# Editing an antibody Fv against a Wolbachia tetratricopeptide repeat protein

The target was a tetratricopeptide repeat protein from an unclassified Wolbachia.

Target sequence: MFSRSLTGSKKHYDSDHFEIVKPLANLGTVYGTLGDPQKAKELFERALPIFEKHYGSGHVQVAKLLANLGIAYGALGDHKKQEELLEQALPIFEKHYGPDHPEVAKLLAELDDI

Starting Fv, numbered sequentially along each chain: VH: QVQLQESGPGLVKPSETLSLTCTVSGGSISSRGYSWGWIRQPPGKGLEWIGSISSSGITSYNPSLKSRVTISVDTSKNQFSLKMNSMTAADTAVYYCARHRLFYDKRSGSEFYNYIDYWGQGTLVTVSS VL: QSALTQPPSVSGAPGQRVAISCTGSSADVENIDNFHWYQQLPRTAPKLLIYGNSNRPSGVPDRFSGSQSGTSASLVITGLQPEDEADYFCQSYAYNISLYVFGTGTKVTVL

The two are predicted to dock like this:
Amino acid sequence: MFSRSLTGSKKHYDSDHFEIVKPLANLGTVYGTLGDPQKAKELFERALPIFEKHYGSGHVQVAKLLANLGIAYGALGDHKKQEELLEQALPIFEKHYGPDHPEVAKLLAELDDI
Amino acid sequence: QVQLQESGPGLVKPSETLSLTCTVSGGSISSRGYSWGWIRQPPGKGLEWIGSISSSGITSYNPSLKSRVTISVDTSKNQFSLKMNSMTAADTAVYYCARHRLFYDKRSGSEFYNYIDYWGQGTLVTVSS
Amino acid sequence: QSALTQPPSVSGAPGQRVAISCTGSSADVENIDNFHWYQQLPRTAPKLLIYGNSNRPSGVPDRFSGSQSGTSASLVITGLQPEDEADYFCQSYAYNISLYVFGTGTKVTVL
């Protein structure tokens, strides 16, 4: 029998935390487009651990966030971190889309530019 | 210059498993942007894609063959392999290994190209008692 | 349907122009990106001739050209030479079903 006080509190907190953080990832993308990679990086870094807890580290939504964070690091001049994050996203993209899919090809092109 | 060479038996008995290996030279099978795969051609006929494996080890197979096919890689030998179960006379063909190029052309407004840039010489596999 | 249709054969005299069509069904074309072409000389493996509709790899003569219009692609050989006698295959990739799709093939005969 499921315990109301313990499991209920944990589920409620985790759900609410993700719903607050989800818009921050979207806002990070907007700041990246506007040419503010530092702000984009900060927003993606805040969102990432909560996305990982919500979806699991092998989920495509986490991989998309890793890729966006990597691009932000690259715009800030940290190409080693960019490569590391894009490489982490790559097998997740391949499993989700298929290894020969355009989304995988786009990610590979970003890696090739480094 | 990348080269691919098939090896394996030229004769397979009906119902048995085909096992082919492709040895890659002049380049690494671990290079990103490529998949490594197999294509076959029955004598006097067209080309049929069998499947491929990415540098990360993720496979993709022709749905019509998927239940019988396994593609694998051995990075220490710079080789990849094909196993195809339950062979029949209809599987008699020249089998080619091939490097698949995955290219995203940023210059042309996001064109995506998925093609074979290098082929092996091919090996004839005959299915007969 | 996942096949790309080509005429079984075309022919021309040396110096002439020949064209090879490659046509997919509307379902396959909506999910294909670009067309690529391979030349298969007698008793040899195929070789890449054209990629991305119209790009020639290094070493392919400029008498070979490719184009795409709507649901069809075309390979044109101008100044036809005896060594151009071969089978020619188009290919595309249907990304929604993760399938490399080859054309039915065209034999070019030089008269």

All structures and effects reported here came from computation rather than measurement.

## Heavy L102->V

Heavy L102->V, in CDR-H3, had a neutral influence on predicted binding, so the starting design remained the reference, the best design so far. Leucine had rested against target D100 and L108. Valine kept D100 and exchanged L108 for A105, suggesting that a smaller hydrophobic side chain could serve equally well.

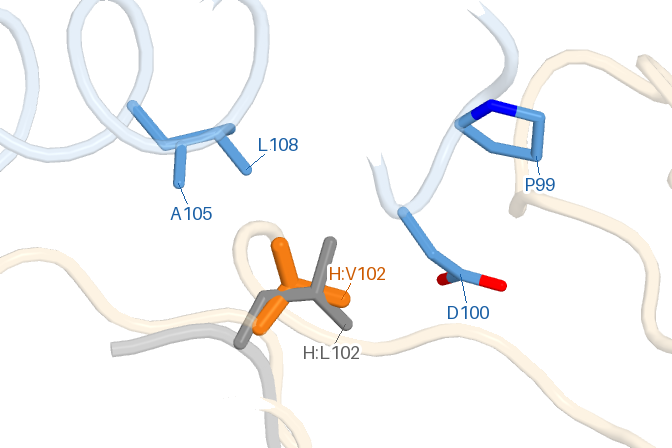
Heavy L102->V near target D100, A105 and L108, with the old side chain gray, the new one orange and target residues blue. Throughout, dashed lines are the polar contacts of just the one model drawn; the text follows the consensus of the predictions, so the two can differ.

## Heavy S56->R

For heavy S56->R, in CDR-H2, the predicted binding verdict was favorable, and the mutant became the reference. Serine had hydrogen-bonded to target E94. Arginine formed a salt bridge with E94 and lay against both it and target L90. Its charge and reach probably suited this acidic helix, outweighing the loss of heavy F112's contact with target A105 and light Y100's hydrogen bond to target D100.

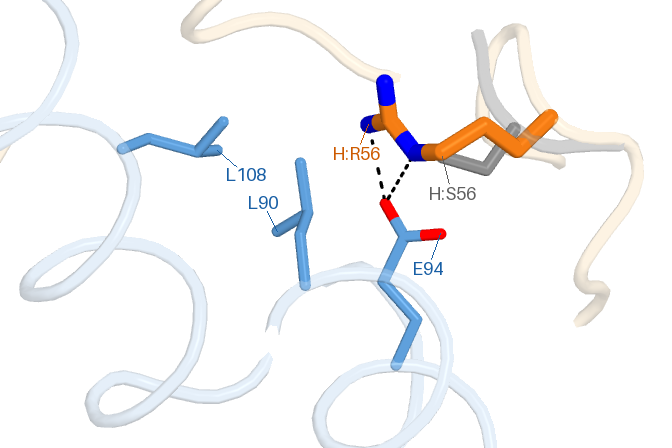
Heavy S56->R beside target L90, E94 and L108.

## Heavy S52->E and Y104->W

When heavy S52->E and Y104->W were made, predicted affinity fell steeply, and both were discarded. Heavy S52 had hydrogen-bonded to target D100, while heavy Y104, in CDR-H3, had covered target A105, K106 and A109. The mutant could not be placed reliably on the target. Glutamate may have repelled D100, although the bulkier tryptophan could also have contributed.

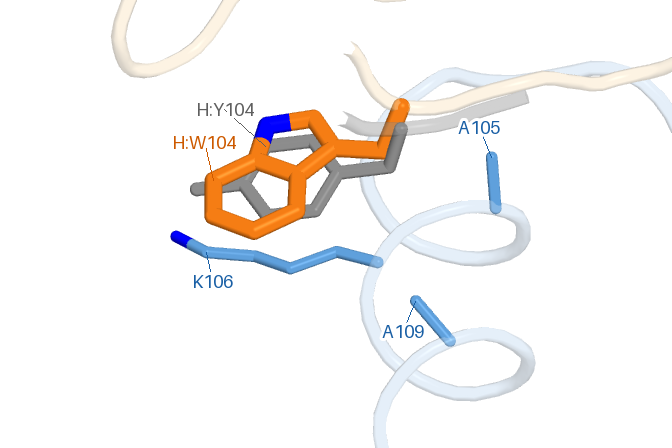
Heavy Y104->W, overlaid on the reference pose, with target A105, K106 and A109.

## Heavy R32->Q and S52->D

The model estimated that heavy R32->Q with S52->D greatly diminished binding, and neither was kept. Heavy R32, in CDR-H1, had formed salt bridges with target E83 and E87 and touched L108 and L111. No trustworthy pose emerged. Uncharged glutamine could not replace those bridges, and aspartate again put an acid where serine had bonded to target D100. Either might explain the loss.

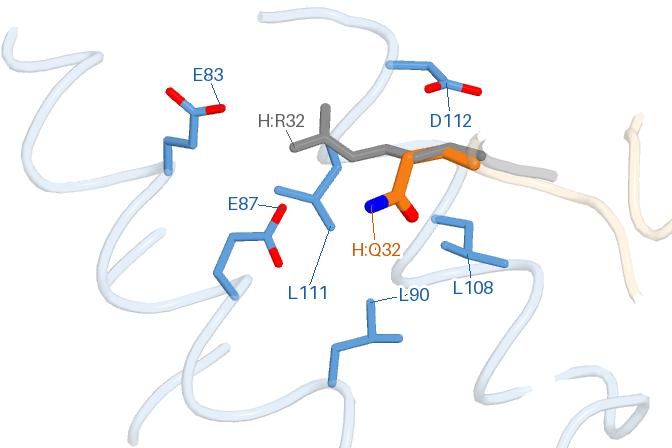
Heavy R32->Q, overlaid on the reference pose, with target E83, E87, L108 and L111.

## Heavy T59->S and light Y93->F

Heavy T59->S with light Y93->F was evaluated for predicted binding, and the call was favorable, making this mutant the reference. Heavy position 59 only grazed target P99 before and after. In CDR-L3, phenylalanine lay against target D100 as tyrosine had, so the hydroxyl appeared dispensable. These unchanged contacts did not explain the gain.

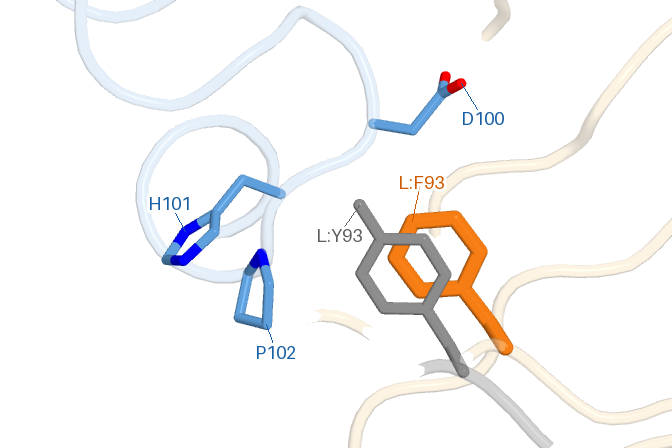
Light Y93->F beside target D100, H101 and P102.

## Heavy L102->W

Heavy L102->W strongly disfavored binding in the prediction and was rejected. Leucine had sat against target D100, whereas the tryptophan mutant had no dependable pose. Since valine had been tolerated, the likeliest inference was that the large indole ring did not fit.

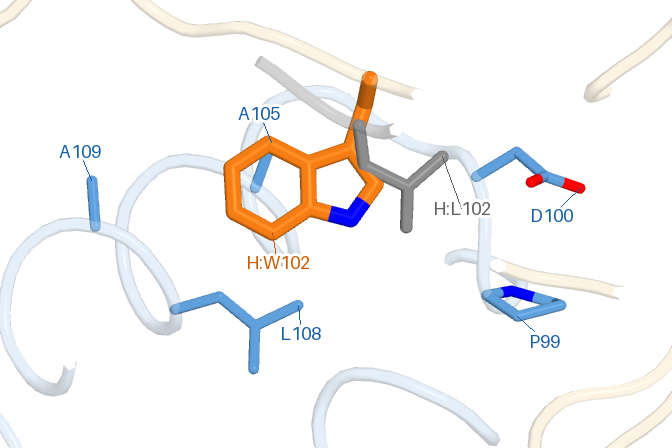
Heavy L102->W near target P99, D100, A105 and L108.

## Heavy R56->N and Y104->D

For heavy R56->N with Y104->D, the predicted verdict was neutral, and the reference stood. Asparagine hydrogen-bonded to target E94 in place of arginine's salt bridge and packing. Aspartate made no lasting contact, and heavy K106 lost its salt bridges to target E110 and D113. However, heavy F103 now met target L108, A109 and D112, which may have compensated.

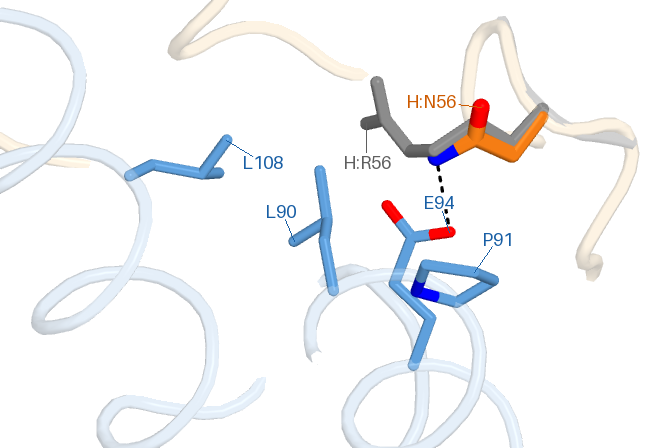
Heavy R56->N beside target L90, P91 and E94.

## Heavy I58->H

With heavy I58->H, in CDR-H2, predicted affinity was essentially preserved, and isoleucine was retained. Histidine kept the contact with target E94 and added one with K95. This position apparently accepted a polar ring as readily as a hydrophobic branch, and the extra contact brought no clear benefit.

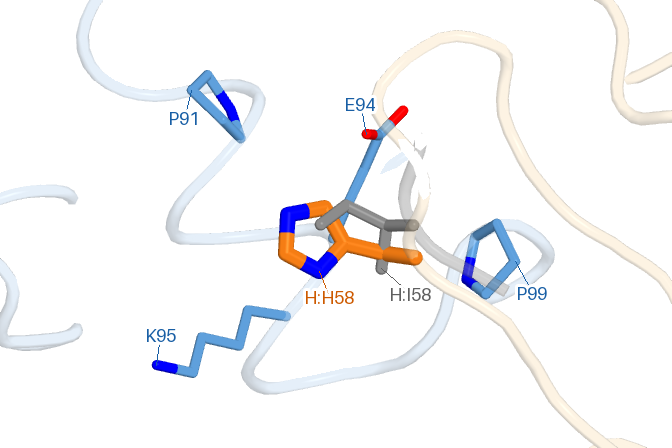
Heavy I58->H near target E94, K95 and P99.

## Light D33->S and Y95->S

The model estimated that light D33->S with Y95->S boosted binding, and both entered the reference. Position 33, in CDR-L1, had no persistent target contact in either form. At position 95, in CDR-L3, serine touched target P102 as tyrosine had. Removing a negative charge may have helped against an acidic surface, but the contacts neither explained the gain nor separated the edits.

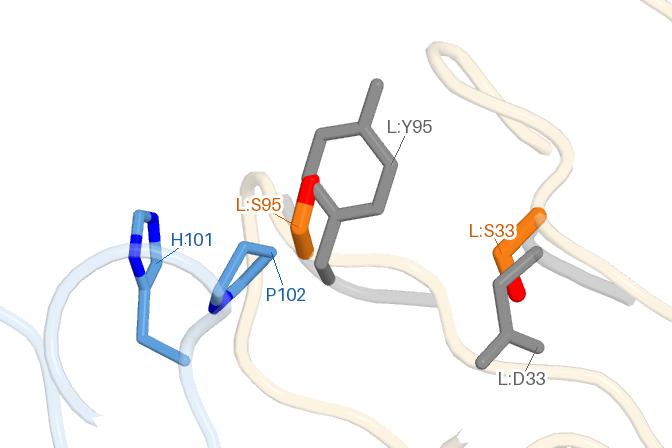
Light D33->S and Y95->S, with target H101 and P102.

## Heavy R56->S and L102->S

Heavy R56->S with L102->S received an unfavorable call for predicted binding and was dropped. Position 56 returned to a simple hydrogen bond with target E94, while serine at 102 still touched target D100. Heavy R32 also lost its bridge to target E83, and heavy S60 its contact with target P99. Undoing the earlier arginine gain plausibly mattered, though reduced hydrophobic bulk at 102 could have too.

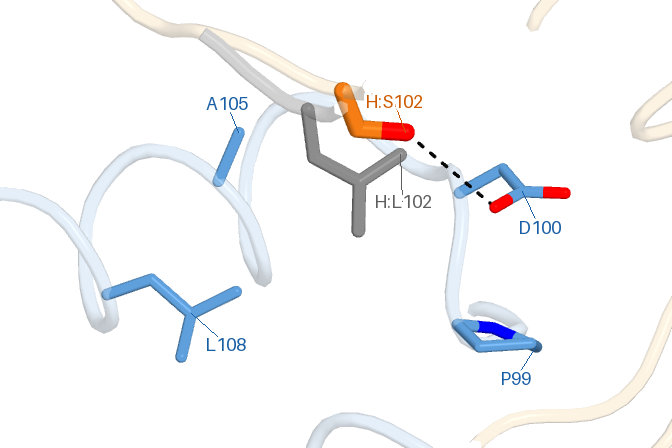
Heavy L102->S near target D100, A105 and L108.

## Heavy S55->A and S59->T

Heavy S55->A with S59->T, both in CDR-H2, had a neutral influence on predicted binding and was not adopted. Neither serine nor alanine at 55 held a target contact, and position 59 still only brushed target P99. Restoring threonine without evident cost hinted that light Y93->F had driven the earlier paired gain, although no mutant isolated it.

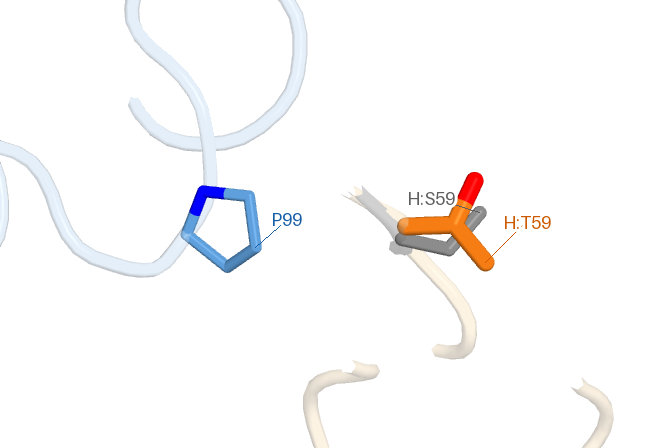
Heavy S59->T beside target P99.

## Heavy S35->K and Y104->Q

For heavy S35->K with Y104->Q, the predicted verdict was strongly unfavorable, leaving the reference unchanged. In CDR-H1, lysine replaced serine's hydrogen bond to target D100 with a salt bridge and pressed against P99. Glutamine kept target K106 and A109 but lost A105.

Despite some new packing elsewhere, three heavy-chain contacts disappeared: S52 with target D100, K106 with target E110, and F112 with target H101. Because an earlier mutant had tolerated losing Y104, crowding of the target's D100 loop by lysine seemed the likelier cause.

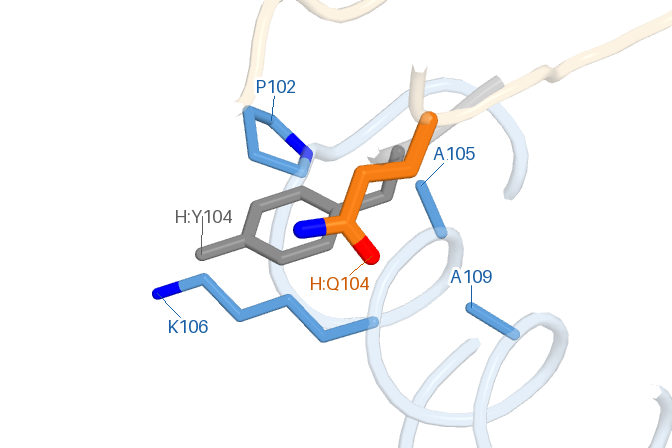
Heavy Y104->Q beside target A105, K106 and A109.

## Light S98->M and Y100->K

When light S98->M and Y100->K were made in CDR-L3, predicted affinity slipped, and both were set aside. Methionine traded serine's hydrogen bond to the backbone of target Y97 for contact with H101. Lysine scarcely reached target D100, which tyrosine had both covered and hydrogen-bonded. Losing these polar contacts probably cost more than the added positive charge offered.

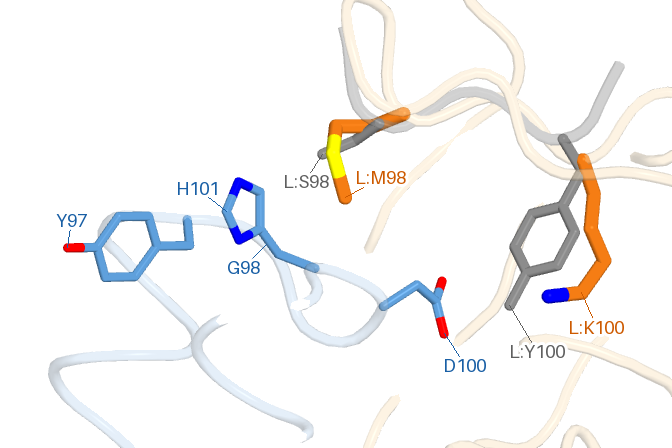
Light S98->M and Y100->K near target Y97, D100 and H101.

## Heavy S54->R and K106->M

The model estimated that heavy S54->R with K106->M diminished binding, so the reference was retained. In CDR-H2, arginine replaced serine's hydrogen bond to target E94 with a salt bridge and touched P99 and L108, but heavy R56 lost target L90. In CDR-H3, methionine lay against target A109 and E110 without lysine's bridges to E110 and D113. Competition between neighboring arginines or the lost charge pairing could have been responsible.

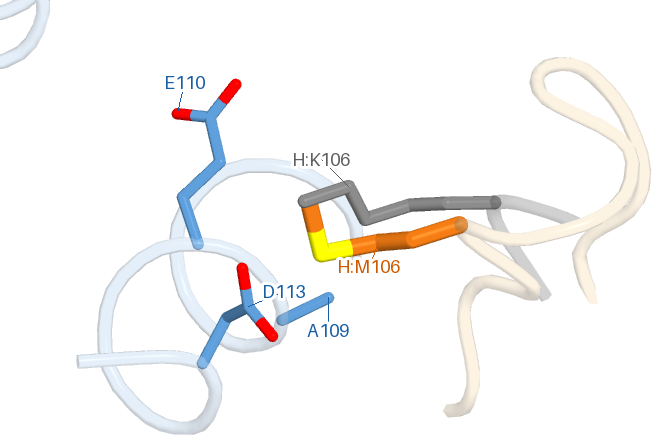
Heavy K106->M beside target A109, E110 and D113.

## Heavy S60->A and light S98->N

Heavy S60->A with light S98->N drew a favorable call for predicted binding and became the reference. Alanine preserved serine's contact with target P99. Asparagine gave up the hydrogen bond to the backbone of target Y97, but nestled against G98 and D100 and hydrogen-bonded to both the backbone and side chain of D100. Its amide offered a plausible explanation, although the edits were not tested separately.

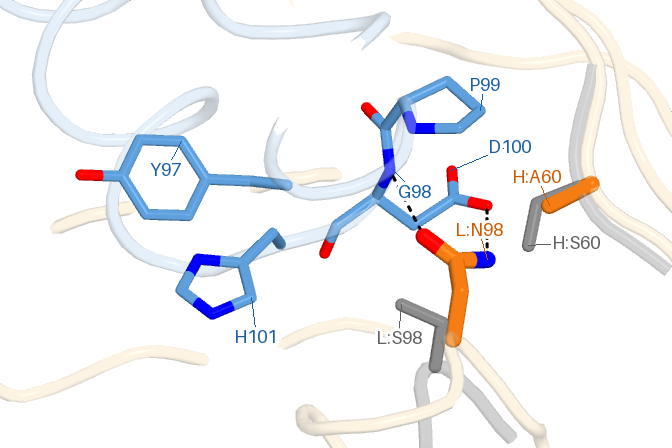
Heavy S60->A and light S98->N near target G98, P99 and D100.

## Heavy R32->N and L102->R

Heavy R32->N with L102->R disfavored binding in the prediction and was not kept. Asparagine retained target L108 but lost L111 and the salt bridges to E83 and E87. Arginine at 102 left target D100, instead bridging to E94, hydrogen-bonding to the P99 backbone and touching L108. These additions apparently could not offset what was lost.

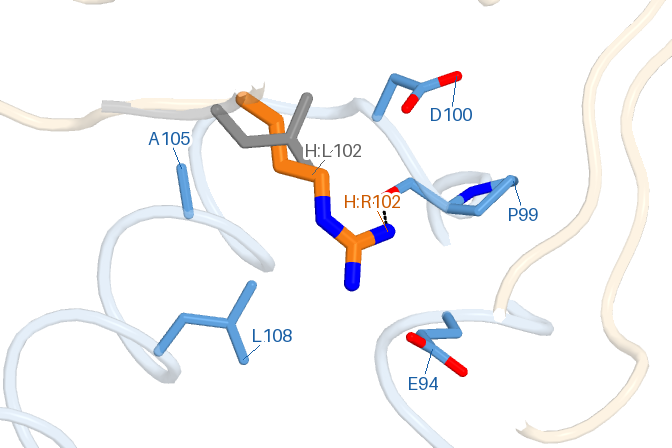
Heavy L102->R near target E94, P99, D100 and L108.

## The resulting design

The best design carried heavy S56->R, T59->S and S60->A, with light D33->S, Y93->F, Y95->S and S98->N. It was predicted to bind far better than the start, with a confidently modelled interface.

Final sequence: VH: QVQLQESGPGLVKPSETLSLTCTVSGGSISSRGYSWGWIRQPPGKGLEWIGSISSRGISAYNPSLKSRVTISVDTSKNQFSLKMNSMTAADTAVYYCARHRLFYDKRSGSEFYNYIDYWGQGTLVTVSS VL: QSALTQPPSVSGAPGQRVAISCTGSSADVENISNFHWYQQLPRTAPKLLIYGNSNRPSGVPDRFSGSQSGTSASLVITGLQPEDEADYFCQSFASNINLYVFGTGTKVTVL

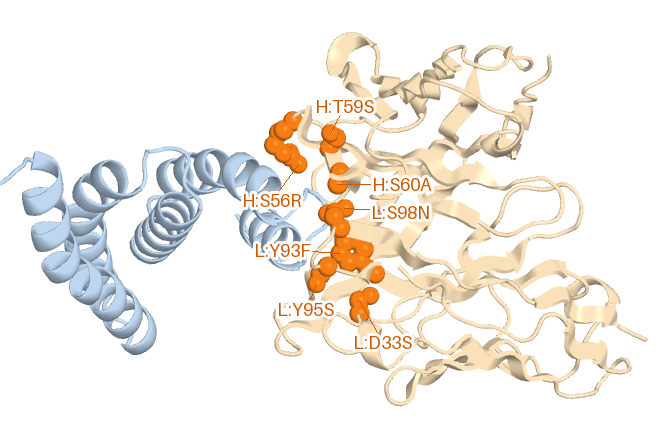
The final complex, with the target pale blue, the binder pale orange and side chains that differ from the start as orange spheres.

## What the predictions favored

The interface centered on target D100, in a loop between helices. The predictions favored surrounding it with neutral hydrogen-bond donors: heavy S35 and S52, and light N98 and Y100. Light F93 and a modest hydrophobic residue at heavy 102, leucine or valine, supplied packing. Small residues sufficed at heavy 60 and light 95, against target P99 and P102.

On the acidic helices, the predictions favored long, positive side chains: heavy R32 for target E83 and E87, and heavy R56 for target E94. Heavy K106 paired with target E110 and D113, while heavy Y104 and F112 covered the surface around target A105. One mutant nevertheless lost R56, Y104 and the K106 bridges at no clear cost, as heavy F103 came into contact.

The clearest thing to avoid was tryptophan at heavy 102. Acids at heavy 52, lysine at heavy 35 or light 100, and replacement of heavy R32 also accompanied predicted losses, though only in paired edits. A new salt bridge was not enough when established contacts were lost along with it.